# Nanobody mutations at a helical surface of CopY

The nanobody covered a mostly helical surface of the bacterial transcriptional repressor CopY. This surface combined a charged, polar stretch near the N-terminus with a patch rich in leucine and phenylalanine farther along the chain. Binding was never measured, and all structures and outcomes described here were computed predictions.

Target sequence: MSRPAGEELSRRERQMMDVVYRLGRATAADVQQAIPDPPSYSAVRAILRILEEKGHLKHEQDGPRYVFLPKVSRERARRSALRQLVQTFFEGSTAQAVAALLGEPDAKLSDEEIGRLAILIAQARKEDR

Starting nanobody: QVQLQESGGGLVQAGGSLRLSCAASGRTISGYTMGWFRQAPGKEREFVAAISPYLGFTKYVDSVKGRFTISRDNSKNTVYLEMNSLKPEDTAVYYCGANGPFGGSSFSALGVAYWGQGTQVTVSS

In silico complex, binder last:
């Protein structure tokens, strides 16, 4: 089955990333137990190694076992979630996403917060083409 | 372990309505993007609708806009698809799909991390 261009993760890779980020630290056995209809233990280990080679995970040795951990910071994880949101619901448009957030009935911004946003927008326009 | 179970499919005449449910277990889905896909015989699984975590932004394929409504009830750990004005072209197996906040750029048939088993919807003329 062909994948989209670029470095998109496979379905199993996404499941395993979700598990490792949720648990914070996970052995291959922990990952296998957390996935529905899991692949074999050896396949889980192979995929975790691939994720490490791709720069998404790192490992530490804890006695006889490898423990896998997220390599990227929580900040980068939040950016990945925002990218998914913008791509899925706003066709990749940051402007549409921001407009939607500002239009939320419960999104009450103080005058100070509005002022800070205006400054950020102005700075972005100065740096933009 | 996120496990998804669809229900509510069946046989209905054109113009009729059905409400599909997707009950999740093993984990709360409040932080997940949830959606519905469908697959007709001999065709690829296609996107139908999605709903974002928390704020509940929605997206629909053009052919169902105005007829289908996706919603979620996080207290029941369940996602719904309310299907009105059904057409024979809507006949398919409907699958629930879920993504956590990591692992993909968009919510697509190739990007979904967790799938349900599917429920058959058949719309007769």
């Amino acid at each position: 089955m062909s994948r989209p261009a670029g470095e998109e993760l496979s379905r199993r890779e996404r499941q395993m990333m979700d598990v490792v980020y949720r648990l914070g630290r996970a052995t291959a056995a922990d990952v296998q137990q957390a996935i529905p209809d899991p692949p074999s233990y050896s396949a889980v280990r192979a995929i975790l190694r691939i994720l490490e080679e791709k720069g998404h995970l790192k490992h530490e040795q804890d006695g006889p076992r490898y423990v896998f951990l997220p390599k990227v910071s929580r900040e980068r994880a939040r950016r990945s979630a925002l990218r998914q949101l913008v791509q899925t619901f706003f066709e990749g448009s940051t402007a549409q996403a921001v407009a939607a957030l500002l239009g939320e009935p419960d999104a009450k911004l103080s005058d100070e917060e509005i002022g800070r946003l205006a400054i950020l927008i102005a700075q972005a326009r100065k740096e933009d083409r | 372990q996120v496990q998804l179970q669809e229900s509510g499919g069946g046989l209905v005449q054109a113009g009729g309505s059905l409400r599909l449910s997707c009950a999740a277990s093993g984990r709360t889905i409040s932080g997940y993007t949830m959606g519905w896909f469908r697959q007709a015989p001999g065709k690829e699984r296609e996107f139908v609708a999605a709903i974002s975590p928390y704020l509940g932004f929605t997206k629909y394929v053009d052919s169902v806009k105005g007829r289908f409504t996706i919603s979620r009830d996080n207290s029941k750990n369940t996602v719904y698809l309310e299907m009105n004005s059904l057409k024979p072209e809507d006949t398919a197996v409907y699958y629930c799909g879920a993504n956590g906040p990591f692992g993909g750029s968009s919510f697509s048939a190739l990007g979904v991390a967790y799938w349900g088993q599917g429920t058959q919807v058949t719309v007769s003329s």

Residues are numbered sequentially along each chain, not by an antibody scheme. All mutations were in the binder, and each candidate was made from the best design so far.

## 1. P101I/F102L/S105G

The CDR3 mutations P101I/F102L/S105G scored below the starting design and were discarded. They removed a rigid proline, an aromatic ring and a hydroxyl. Neither design could be placed reliably on CopY, so contacts could not explain the difference.

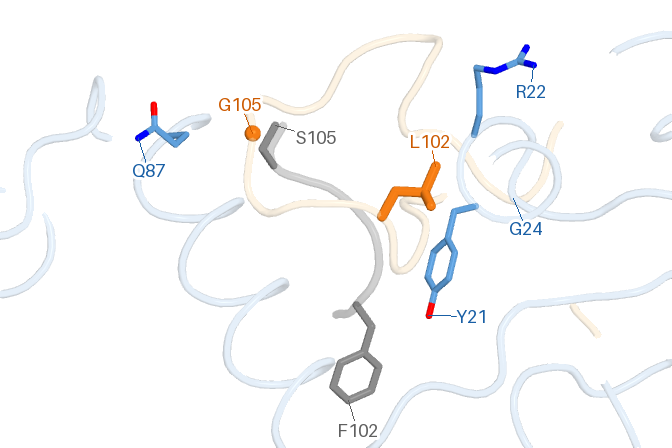
F102L and S105G near target Y21, R22, G24 and Q87, with the old binder overlaid on the new pose (old side chains gray, new ones orange, target residues blue). Here and below, any dashes link polar atoms that lie close in one sampled model; the discussion ignores those that don't recur across predictions.

## 2. F57L/G103P/G111R

Predicted affinity decreased with F57L/G103P/G111R, and the starting design was retained. CDR2 lost a ring, while two flexible CDR3 glycines gave way to proline and a positively charged arginine. The binding geometry remained uncertain.

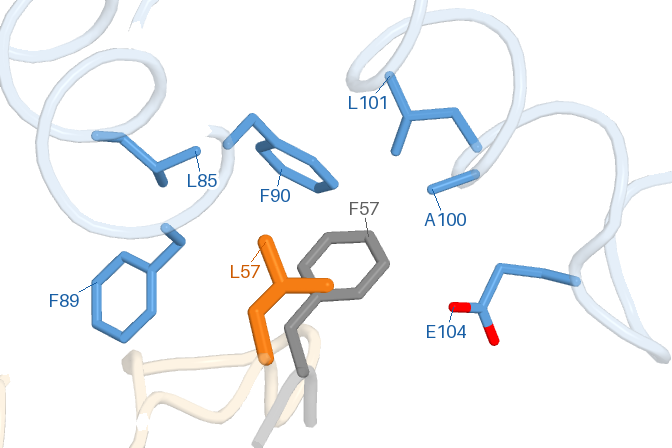
F57L with target L85, F89, F90, A100, L101 and E104.

## 3. F57P/F102L

F57P/F102L was predicted to impair binding relative to the start and was dropped. It took one phenylalanine from CDR2 and another from CDR3, but without a dependable pose neither could be tied to a lost contact.

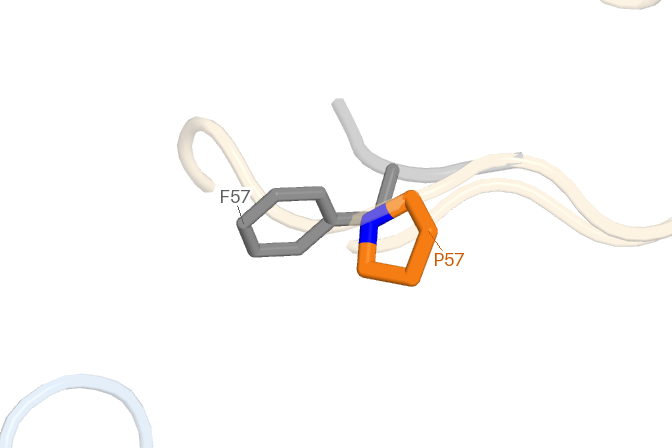
F57P, with the old binder overlaid on the new pose and no target residue close enough to draw.

## 4. A50T/S105R

The A50T/S105R candidate scored below the start and was set aside. It added a branched side chain in CDR2 and a long, charged one in CDR3. Where these lay against the target was unresolved.

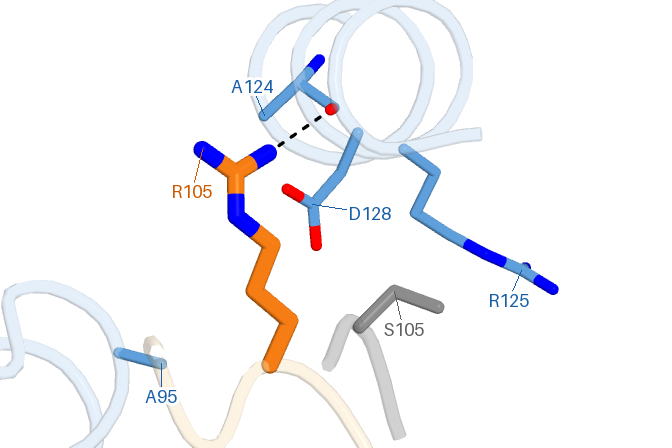
S105R near target A95, A124, R125 and D128, with the old binder overlaid on the new pose.

## 5. P101M/G104W

With P101M/G104W, predicted affinity decreased, leaving the starting design ahead. Methionine and tryptophan offered more hydrophobic surface in CDR3, yet no well-defined complex emerged.

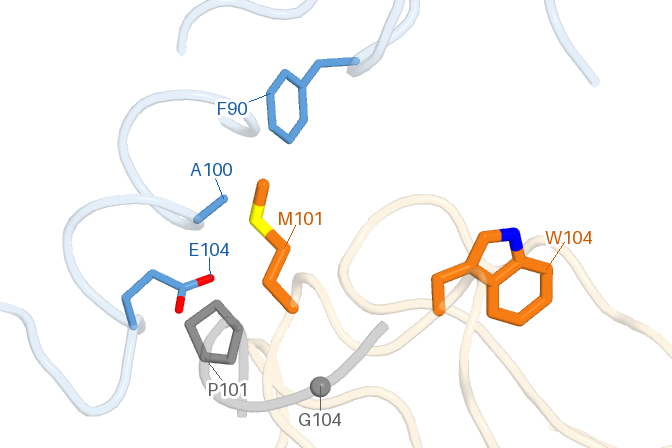
P101M and G104W near target F90, A100 and E104, with the old binder overlaid on the new pose.

## 6. Y32H/Y114S

Y32H/Y114S scored below the starting design and was not kept. Tyrosines in CDR1 and CDR3 became smaller polar residues, but the binder's placement was too uncertain to show which change mattered.

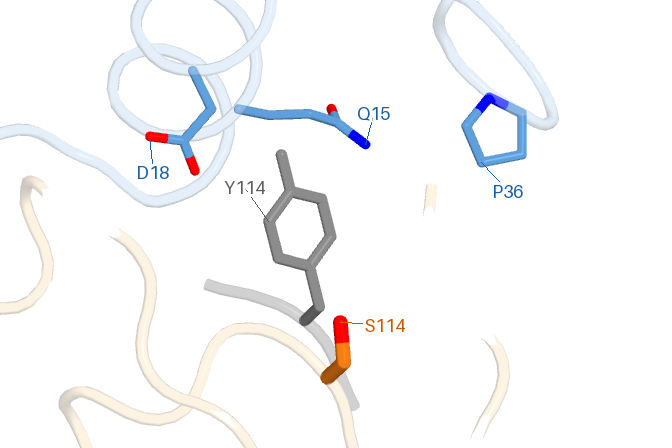
Y114S with target Q15, D18 and P36.

## 7. S52Y/S105D/G111E

The combination S52Y/S105D/G111E was predicted to impair binding, so the start remained the best design so far. CDR2 gained a bulky ring and CDR3 two negative charges, again without interpretable contacts.

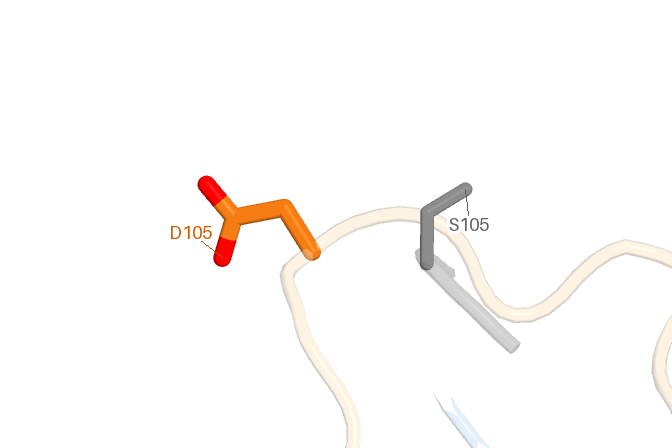
S105D, with the old binder overlaid on the new pose and no target residue close enough to draw.

## 8. G103L/F107L

G103L/F107L scored above the start and became the best design so far. The binder now adopted a credible pose, in which its L103 lay against target R14 and D18 and its L107 against target T88.

Leucine can rest on the carbon portions of charged and polar side chains, and replacing glycine may also have restrained CDR3. Because the mutations came together, their contributions could not be separated.

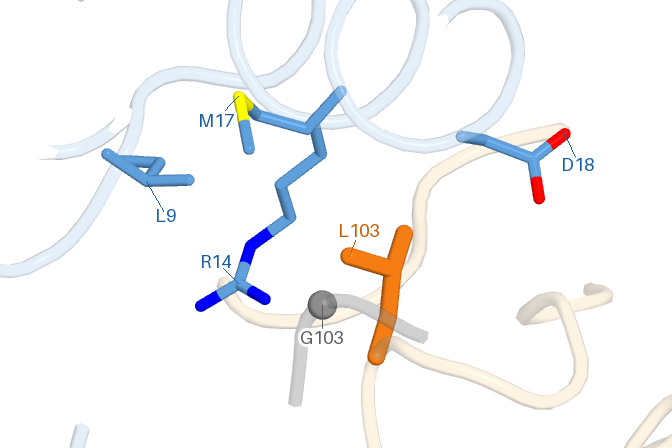
G103L with target L9, R14, M17 and D18.

## 9. S52A/F57V

Predicted affinity increased with S52A/F57V relative to candidate 8, and both CDR2 mutations were carried forward. Binder A52 contacted target F89, as the serine had. Binder V57 kept the phenylalanine's contacts with target F89 and F90 but no longer reached A100 or L101. Nearby, binder L55 gained contact with target F90.

Small nonpolar side chains may have fitted this aromatic patch better, with alanine avoiding the cost of burying a hydroxyl. Neither mutation was tested alone.

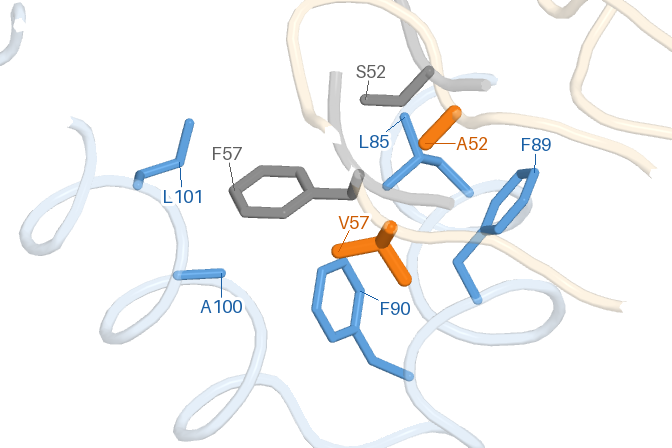
F57V and S52A with target L85, F89, F90, A100 and L101.

## 10. Y32E/L103Y

Y32E/L103Y scored far below candidate 9 and was rejected. In CDR1, Y32 had grazed target D18 and R22, whereas E32 made no persistent contact. In CDR3, L103 had packed against target R14 and D18 and formed a backbone hydrogen bond to R14. Y103 instead met target L9 and M17. Binder R27 gained a salt bridge to target D18, while binder Q1 lost contact with target I35.

The larger ring may have disturbed the fit around target R14, or the glutamate may have been repelled by target D18. The new salt bridge evidently did not compensate.

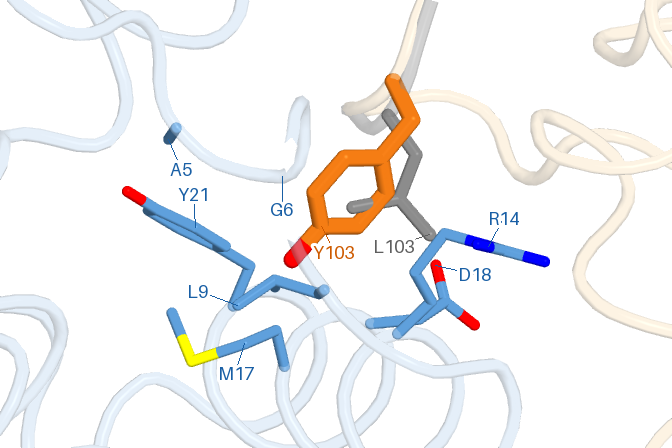
L103Y with target A5, G6, L9, R14, M17, D18 and Y21.

## 11. L110E/G111H/V112Y

L110E/G111H/V112Y was predicted to improve binding over candidate 9 and became the best design so far. Within CDR3, a backbone hydrogen bond to target R14 passed from G111 to E110, where leucine had made only marginal contact. Binder H111 packed against the same arginine, while Y112, like the valine before it, only brushed target R11 and R14. Binder Q1 gained a hydrogen bond between its backbone and that of target A34, and binder A113 gained packing on target Q15.

A closer fit around target R14 and Q15 plausibly helped, although no single mutation could be credited. Glutamate complemented the arginine's charge, but no salt bridge between them appeared.

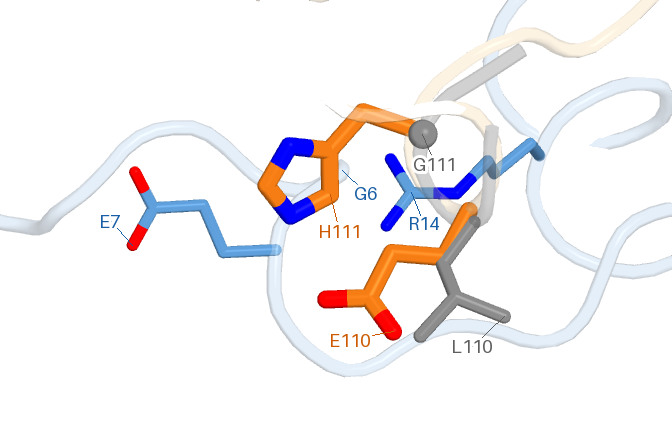
G111H and L110E with target G6, E7 and R14.

## 12. L55G/P101I/F102L

Predicted affinity decreased sharply with L55G/P101I/F102L, and candidate 11 was retained. In CDR2, L55 had covered target F90, L101 and E104, none of which glycine held. Binder I101 lost the proline's faint contacts with target D18 and A81. Binder L102 kept the phenylalanine's contacts with target Y21, A77 and R78 but lost R74.

Reduced hydrophobic packing probably outweighed two gains: contact between binder L103 and target Y21, and a hydrogen bond from binder H111 to target R14.

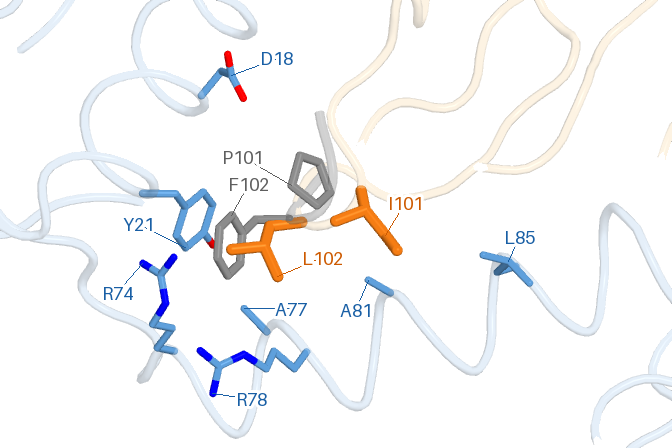
F102L and P101I with target D18, Y21, R74, A77, R78, A81 and L85.

## 13. L55G/S105G

L55G/S105G scored below candidate 11 and was discarded. Binder position 55 again lost its contacts. In CDR3, G105 preserved the serine's backbone hydrogen bond to target T88 but not its packing on T88 and F89. Binder F102 also lost contact with target A77, and binder L103 with target R14. The glycines may have loosened the loops as well as removing contact surface.

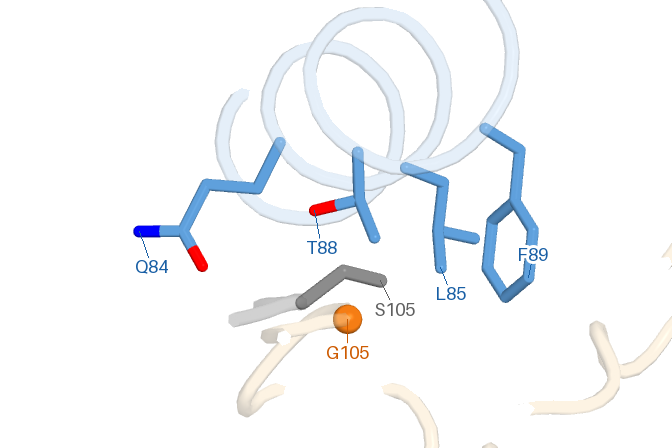
S105G with target Q84, L85, T88 and F89.

## 14. G104A/S105G

G104A/S105G was predicted to impair binding relative to candidate 11 and was not adopted. Binder G104 had only skimmed target A81 and Q84, whereas A104 packed on Q84 and made a backbone hydrogen bond to target R14. Binder N99 also gained a hydrogen bond to that arginine.

However, binder G105 lost the serine's packing and its backbone hydrogen bond to target T88, leaving only glancing contacts. Binder L55, F102 and L103 lost contact with target E104, A77 and D18, respectively. The pattern suggested a loop rearrangement that cost more than the new bonds supplied.

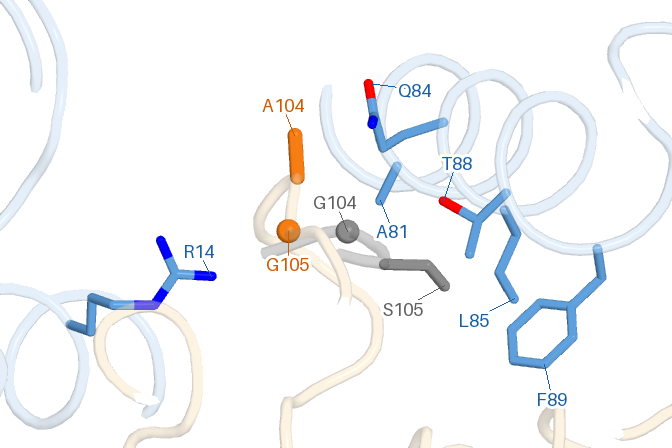
S105G and G104A with target R14, A81, Q84, L85, T88 and F89.

## 15. L55G/S106P

The L55G/S106P candidate scored far below candidate 11 and was dropped. Binder G55 again gave up target F90, L101 and E104, while P106 packed on target T88, which the serine had scarcely reached. Binder R27 gained a hydrogen bond to the backbone of target A34, and binder Y32 settled against target D18. Meanwhile, binder F102 lost target R74 and R78, and binder L103 lost target R14.

Proline's restricted backbone may have distorted CDR3, compounding the loss in CDR2.

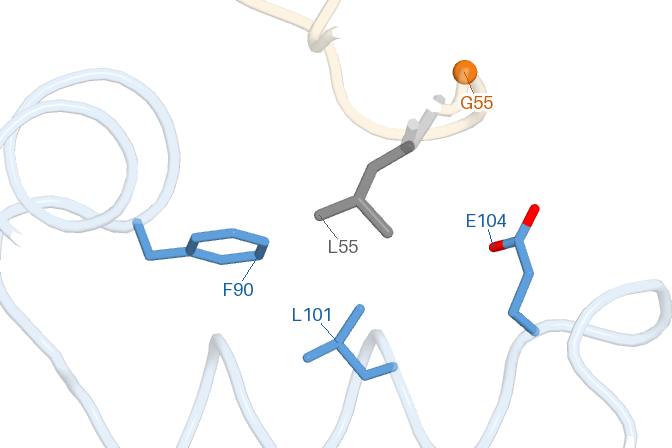
L55G with target F90, L101 and E104.

## The resulting design and what CopY favored

Candidate 11 was the best overall, carrying S52A/F57V/G103L/F107L/L110E/G111H/V112Y. It scored far above the start, and its interface was predicted with moderate confidence.

Final nanobody: QVQLQESGGGLVQAGGSLRLSCAASGRTISGYTMGWFRQAPGKEREFVAAIAPYLGVTKYVDSVKGRFTISRDNSKNTVYLEMNSLKPEDTAVYYCGANGPFLGSSLSAEHYAYWGQGTQVTVSS

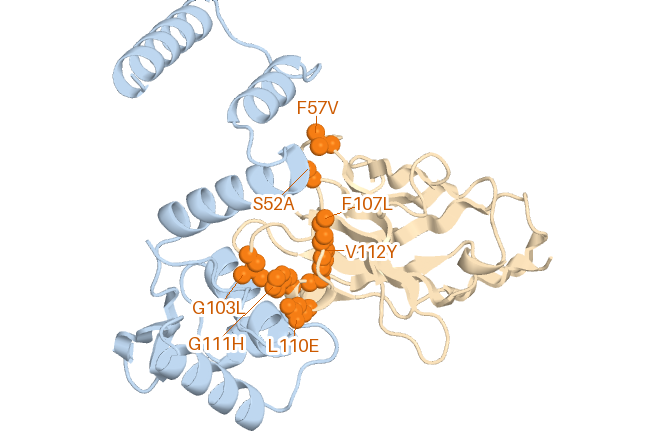
The whole final complex, with the target pale blue, the binder pale orange and side chains that differ from the start as orange spheres.

At the target's hydrophobic patch around F89 and F90, the predictions favored small nonpolar residues at binder positions 52 and 57, with leucine at 55 reaching target L101. Binder K59, never varied, added a salt bridge to target E91.

In CDR3, they favored aromatic F102 against target Y21, R74, A77 and R78, aliphatic L103 against target R14 and D18, and small polar S105 with nonpolar L107 at target T88. Polar E110 and H111 of the binder engaged target R14, while binder Y114 hydrogen-bonded to target D18.

The predictions disfavored candidates with glycine at binder position 55 or 105, leucine at 102, proline at 106, or glutamate at 32 paired with tyrosine at 103. All these preferences came from combined mutations, so each was tentative alone. Together they favored preserving packing at both the hydrophobic patch and the charged helix over trading it for new hydrogen bonds or salt bridges.